Client: The target is a galectin from Electrophorus: MNGVVVQNMSFKAGQTLTVKGVPSIDSTNFAINVGNSSEDLALHINPRFDAHGDQQAVVCNSFQGGNWCQEHREGGFPFKQGEDFKIQITFNSEEFRIILPDGSEIHFPNRTGGKKYKYMHFEGEARIYSIEIK

The starting binder is a nanobody: DVQLQESGGGLVQAGGSLRLSCAASGSTFGFYPMGWWRQAPGKEREFVARIFFGGKTDLADSVKGRFTISIDSAENTLALQMNRLKPEDTAVYYCFAQAGRNYWGQGTQVTVSS

Predicted starting complex, target first:
């Protein structure tokens, strides 16, 4: 089992969520999920080394109404299997701002407009060793 | 990537039972929603049942109380127990998985005779 679930820990607009981890040496992908429940995800950040038909792409989405929504793909891929990463996430009612390990940013719409999210889970082939909200 | 293979379809008399299975292979099993849709002849696909990460289930009103969805983590299989079958349950049943994107199986035929 390589997932972590966090419930009843508030992540509010204006705060910064910092996630640190390390993808396994043969990782195909991993994901950070933020939302209201496992059925209602406002943000899915999915670095894909080789998964779901993508190679070396960061794919973002939301999971609403029982399905994946429109995928969002941006720029580079500052991840290496076996190397530590840090991802920082903040948001307001309009968007999430995601800061990748190389300092580049992804801007992903906050489609529900929520100002607080209580649910997170982490999945895929990465060991998450630090989760911090400030 | 996720590959899905259904089994357990067949012919059964009304009032009977069948158990469908869906074997999933590939990436991380159990961290994404899985479920069943069905398609009767001449009709559009319709939702049947889904199990979410964490075990919460969602069933169509037409099958509540008759169908049960479950996961066997040791076998990496999804199951649909179908009881008190009716002729209107006749359809091709498709396994689906929502693992970063949607994946579908090939389908298995269920025929319920009156």
């Amino acid at each position: 089992m390589n997932g972590v679930v966090v419930q009843n820990m508030s992540f509010k607009a204006g705060q910064t969520l910092t996630v640190k981890g390390v993808p396994s040496i043969d990782s195909t992908n991993f994901a950070i999920n933020v939302g209201n429940s496992s059925e209602d995800l406002a943000l899915h950040i999915n670095p894909r080394f080789d998964a779901h038909g993508d190679q070396q792409a960061v794919v973002c989405n939301s999971f609403q109404g029982g399905n994946w929504c429109q995928e969002h793909r941006e720029g580079g891929f500052p991840f290496k299997q076996g190397e530590d990463f840090k991802i920082q996430i903040t948001f307001n009612s309009e968007e999430f701002r995601i800061i990748l390990p190389d300092g580049s940013e992804i801007h992903f719409p906050n489609r529900t407009g929520g100002k607080k999210y209580k649910y997170m889970h982490f999945e895929g082939e990465a060991r998450i060793y630090s989760i911090e909200i400030k | 990537d996720v590959q899905l293979q259904e089994s357990g379809g067949g012919l059964v008399q009304a009032g009977g039972s069948l158990r469908l299975s869906c074997a999933a292979s590939g990436s991380t099993f159990g961290f994404y929603p899985m479920g069943w849709w069905r398609q009767a002849p001449g009709k559009e696909r319709e939702f049947v049942a889904r199990i979410f990460f964490g075990g919460k289930t969602d069933l169509a009103d037409s099958v509540k109380g008759r169908f049960t969805i479950s996961i066997d983590s040791a076998e990496n299989t999804l199951a649909l127990q179908m009881n008190r079958l009716k002729p209107e349950d006749t359809a091709v049943y498709y396994c689906f998985a929502q693992a970063g994107r949607n994946y579908w199986g090939q389908g298995t035929q269920v025929t319920v005779s009156s």

Where does it sit?

Consultant: It lies across the target's strands, near Val5, Arg48, Phe63 and His121, and over loops carrying Ser38, Glu39, His52 and Gly66 to Trp68. Numbering runs sequentially along each chain, without an antibody scheme. All structures and changes in binding here are computed, not measured. Each variant is compared with the incumbent, the best design so far.

Client: What does Tyr32Phe do in the binder's CDR1?

Consultant: Predicted affinity holds about level, so the starting design stays. Neither ring keeps a steady contact with the target, suggesting the hydroxyl matters little. The binder's Gln98 loses its hydrogen bond to target Asn67 at no evident cost.

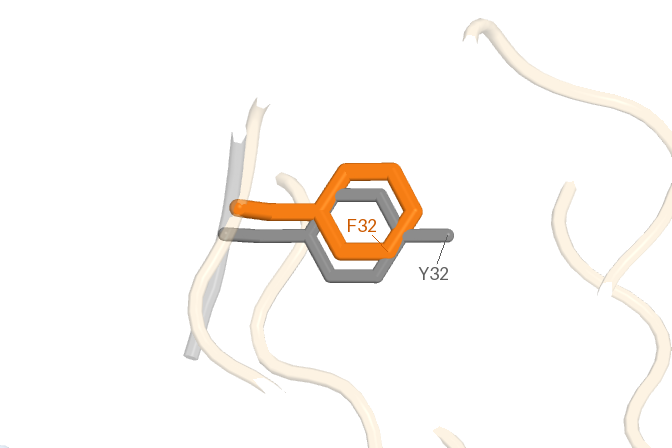
Tyr32Phe, with the old side chain gray and the new one orange; target residues, blue in close-ups, are too distant to appear. The close-ups each come from a single predicted structure, whose polar contacts are dashed; some don't hold up in repeat predictions, and the text doesn't count them.

Client: And Phe52Ile, in CDR2?

Consultant: It comes out behind in the prediction. The phenylalanine rests against target Glu39, and a smaller, branched side chain may cover that surface less well. The variant has no reliable placement, so its contacts cannot confirm this.

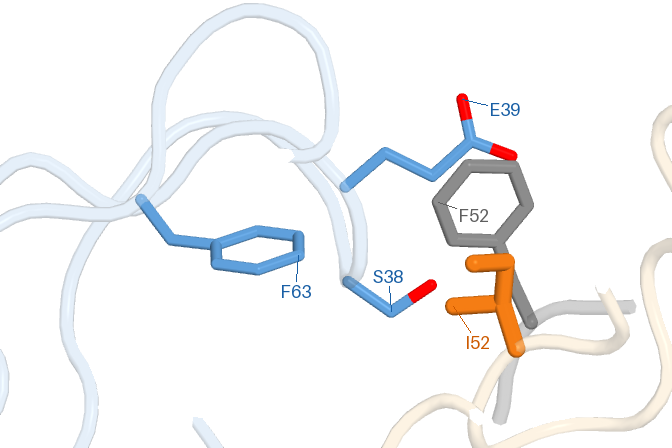
Phe52Ile with target Ser38, Glu39 and Phe63.

Client: How does Asn102Leu fare in CDR3?

Consultant: It is less likely to bind, by the model. The asparagine hydrogen-bonds to target Asn67, which a leucine side chain cannot do, though the modelled complex is too uncertain to establish a cause.

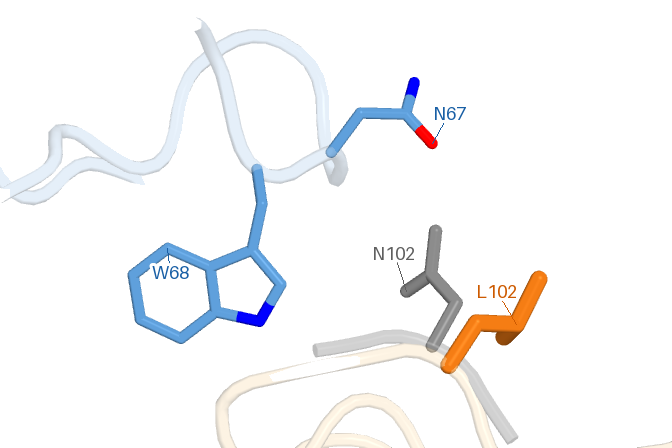
Asn102Leu with target Asn67 and Trp68.

Client: What about Asn102Asp?

Consultant: The prediction is essentially unchanged, and the incumbent stays. Aspartate only grazes target Trp68, and both it and binder Gln98 lack the earlier hydrogen bonds to target Asn67. Those bonds therefore look dispensable; leucine's problem may be its greasy bulk in a polar spot.

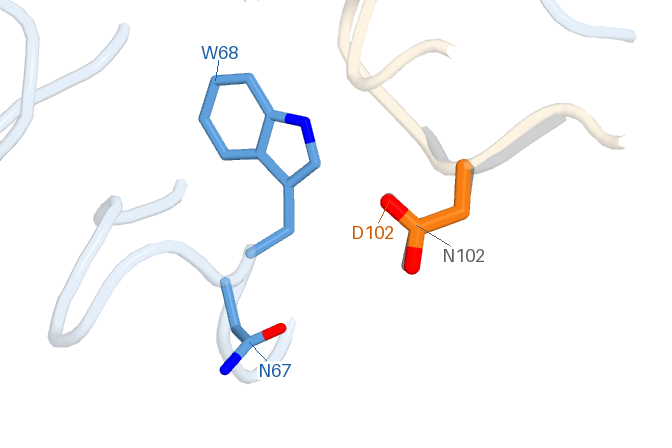
Asn102Asp with target Asn67 and Trp68.

Client: And Gly100Pro, also in CDR3?

Consultant: Predicted affinity rises, making this the incumbent. Glycine's backbone hydrogen bond to target Arg48 gives way to a proline ring lying against target His52. Proline may help by stiffening the loop while adding nonpolar surface.

Elsewhere, binder Phe31 gains contact with target Val5 and His121, and binder Phe52 with target Phe63. Binder Phe53 loses its His121 contact and backbone bond to Ser38, and Gln98 its bond to Asn67.

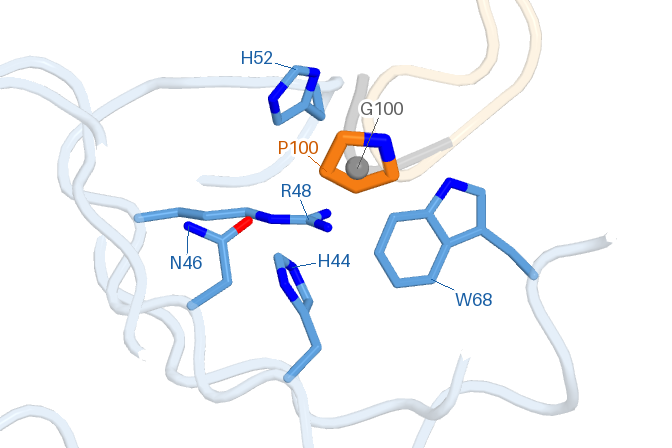
Gly100Pro with target His44, Asn46, Arg48, His52 and Trp68.

Client: With proline in place, what does Ala99Arg do next door?

Consultant: It falls far behind in the prediction. Alanine just brushes target His52 and Trp68, and a long, charged side chain may not fit between them. That remains a guess, since the model cannot place this variant with confidence.

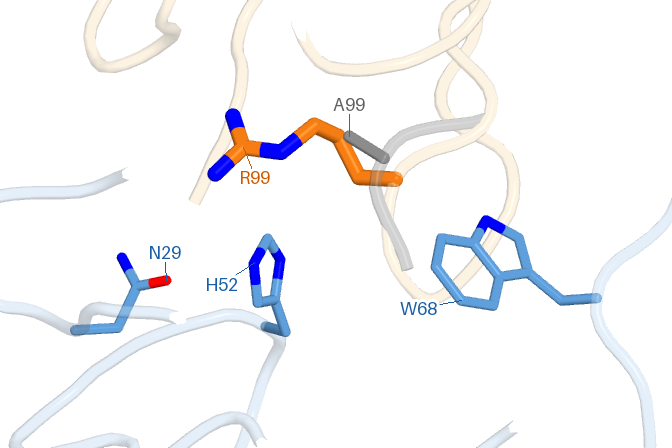
Ala99Arg with target Asn29, His52 and Trp68.

Client: How does Phe52Ile do on the proline background?

Consultant: By the model, it is less likely to bind. Phenylalanine now touches target Glu39 and Phe63, whereas isoleucine reaches only Glu39, and binder Gln98 loses its bond to the target's Gly66 backbone. The binder gains backbone hydrogen bonds from Phe53 to Ser38 and Ala99 to His52, plus contact between Pro100 and Trp68, but these apparently do not compensate.

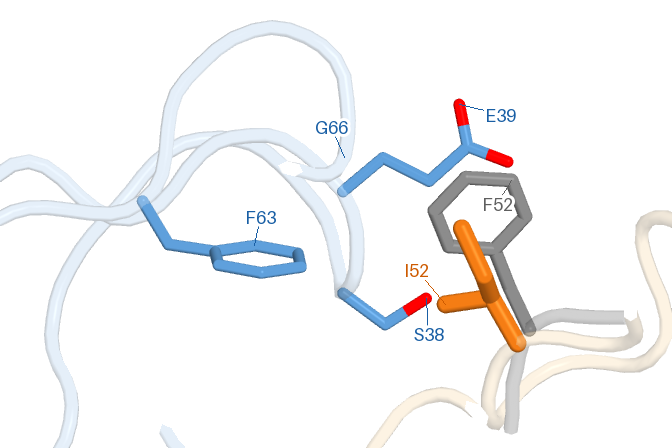
Phe52Ile with target Ser38, Glu39, Phe63 and Gly66.

Client: And Ala99Val in CDR3?

Consultant: Predicted affinity falls. Valine makes fuller contact with target His52 than alanine does, so the contacts alone do not explain it. Together with arginine, it suggests this position has little room for anything larger.

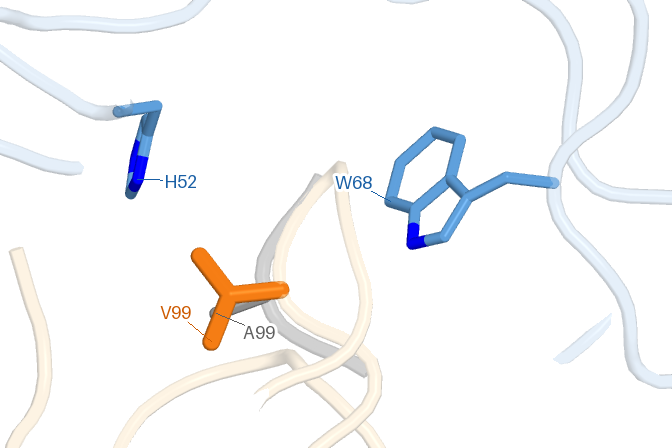
Ala99Val with target His52 and Trp68.

Client: What happens with Gly54Leu in CDR2?

Consultant: It comes out ahead in the prediction and becomes the incumbent. Glycine only skims target Ser38 and Glu39, while leucine settles against Ser38, plausibly covering surface that was left open.

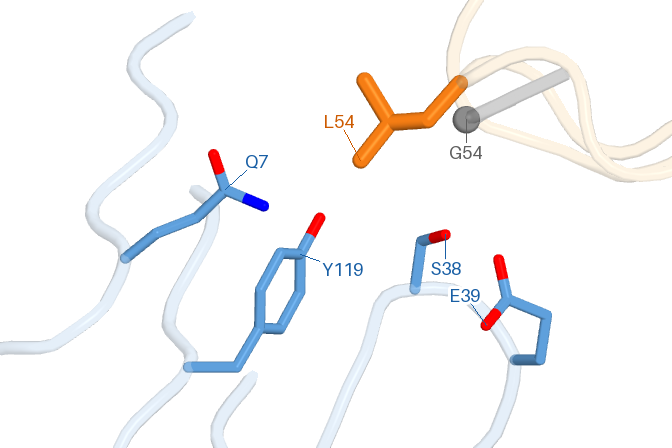
Gly54Leu with target Gln7, Ser38, Glu39 and Tyr119.

Client: What about Pro100Gln in CDR3?

Consultant: Predicted affinity falls sharply. In the incumbent, proline nestles against target His44, His52 and Trp68. Glutamine keeps the histidine contacts, hydrogen-bonds to His52 and restores the backbone bond to Arg48, but loses Trp68; binder Phe53 also leaves target Val5. Proline's rigidity and fit among these rings seem worth more than added hydrogen bonds.

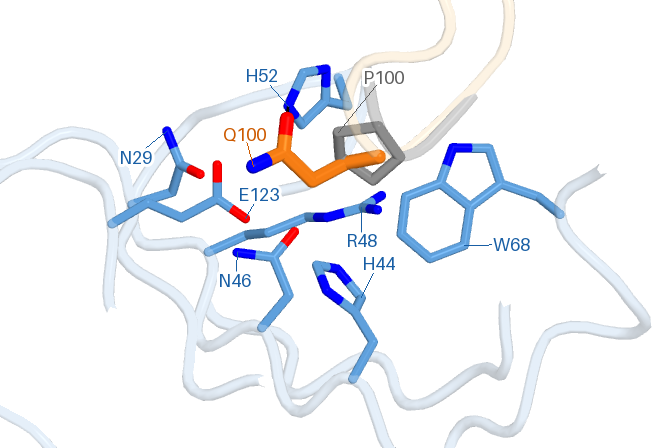
Pro100Gln with target residues including His44, Arg48, His52 and Trp68.

Client: And Arg50Ile, at the start of CDR2?

Consultant: That variant is much less likely to bind, by the model. Arginine lies against target Gly66 and hydrogen-bonds to its backbone. Isoleucine, shorter and without a side-chain donor, keeps no stable contact, which probably explains the drop.

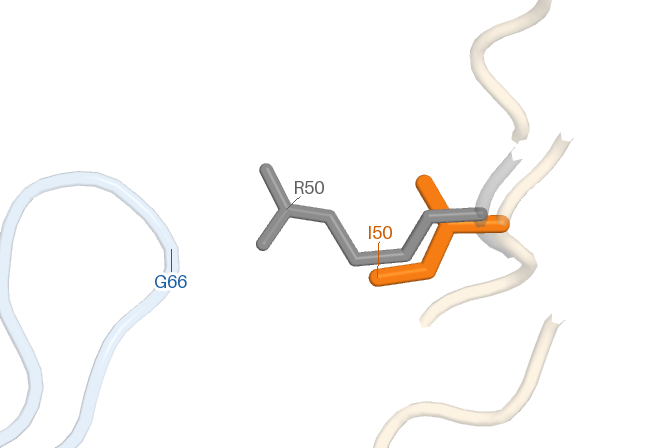
Arg50Ile with target Gly66.

Client: How does Phe52Asn compare?

Consultant: It comes out behind in the prediction. Asparagine hydrogen-bonds to target Ser38 and Glu39, and binder Lys56 gains a salt bridge to Glu39, but the ring's packing against Glu39 and Phe63 is gone. As with isoleucine, the likely lesson is that a broad aromatic face suits this spot.

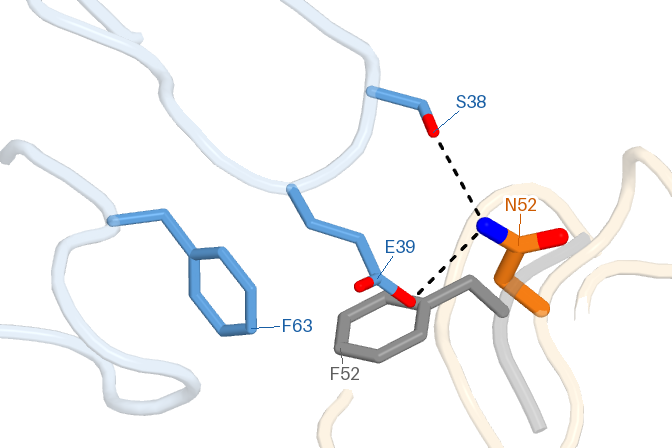
Phe52Asn with target Ser38, Glu39 and Phe63.

Client: And Leu54Arg in the same loop?

Consultant: The modelled affinity falls. Leucine sits snugly on target Ser38, while arginine makes only glancing contact with Gln7 and Ser38. Size alone seems insufficient: compact nonpolar bulk does better than either glycine or a long, charged chain.

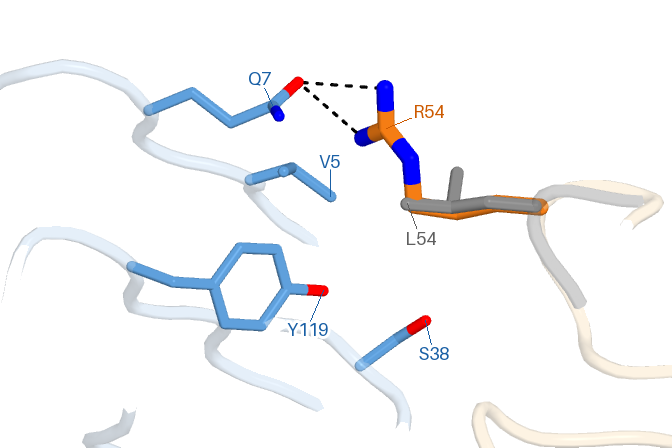
Leu54Arg with target Val5, Gln7, Ser38 and Tyr119.

Client: What does Gln98Glu do in CDR3?

Consultant: It ends up far behind in the prediction. Glutamine touches target Phe63, hydrogen-bonds to the Gly66 backbone and uses its own backbone to bond with Trp68. Glutamate keeps only the Trp68 bond, although binder Tyr32 now meets Trp68 too. Glutamate has a similar shape but cannot donate to a backbone carbonyl, and its charge may be costly to bury.

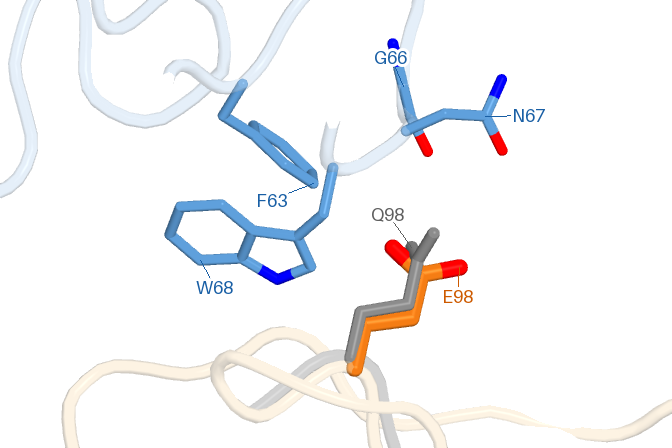
Gln98Glu with target Phe63, Gly66, Asn67 and Trp68.

Client: What about Arg50His in CDR2?

Consultant: Predicted affinity falls steeply. Like isoleucine, histidine loses the hold on target Gly66 and finds no lasting replacement. Since histidine can donate hydrogen bonds, arginine's reach probably matters as well as its chemistry.

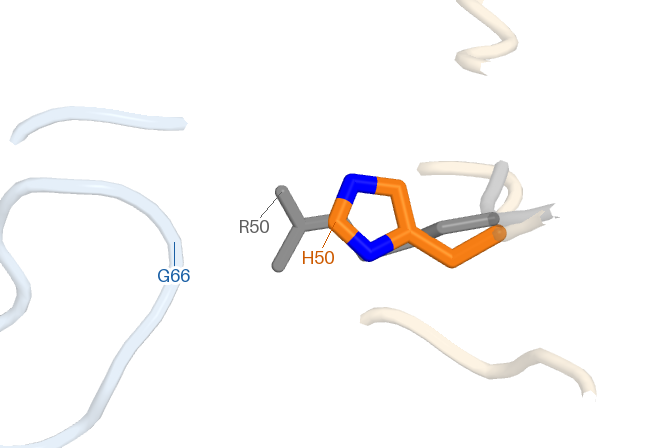
Arg50His with target Gly66.

Client: And Phe53Ile in that loop?

Consultant: It is more likely to bind, by the model, and becomes the incumbent. Phenylalanine contacts target Val5, Ser38 and His121; isoleucine keeps Ser38 and His121 while binder Leu54 takes over Val5. Binder Ser27 gains a hydrogen bond to target Glu125, though Phe52 loses contact with target Phe63. The smaller side chain may let CDR2 settle more comfortably.

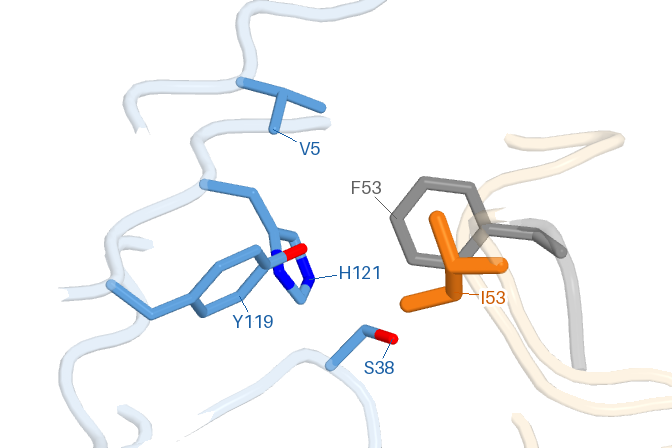
Phe53Ile with target Val5, Ser38, Tyr119 and His121.

Client: Which design is best overall?

Consultant: The one carrying Gly100Pro, Gly54Leu and Phe53Ile. It comes out far ahead of the start in the prediction, with a confidently modelled interface.

Its sequence is: DVQLQESGGGLVQAGGSLRLSCAASGSTFGFYPMGWWRQAPGKEREFVARIFILGKTDLADSVKGRFTISIDSAENTLALQMNRLKPEDTAVYYCFAQAPRNYWGQGTQVTVSS

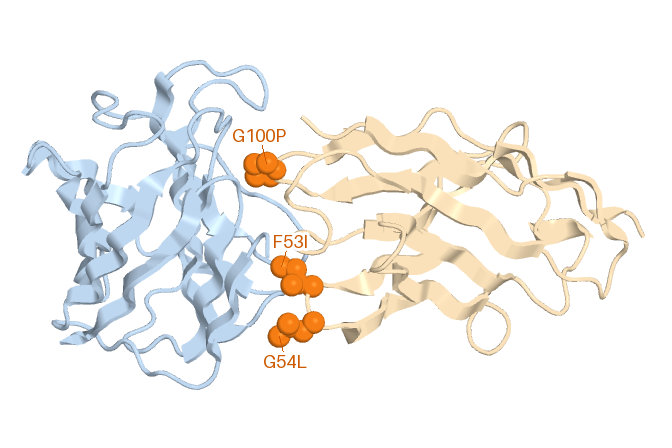
The final complex, with the target pale blue, the binder pale orange and the mutated side chains as orange spheres.

Client: So what does this target want from a binder?

Consultant: The predictions favor hydrogen-bond donors that reach the target's Gly66 backbone: the binder's long Arg50 and neutral Gln98. They favor a rigid proline at binder position 100, against target His44, His52 and Trp68, with a small alanine at 99. In CDR2, they favor phenylalanine at 52 beside target Glu39, and aliphatic side chains at 53 and 54 over target Val5, Ser38 and His121. Binder Asp1, Arg101 and Tyr103 also hydrogen-bond to target His52, but no variant tests them.

By the same predictions, avoid shortening binder Arg50, putting a negative charge at 98, enlarging 99, or placing arginine at 54 or leucine at 102. Above all, do not assume extra hydrogen bonds repay lost packing: at binder positions 52 and 100, that trade lowers predicted affinity.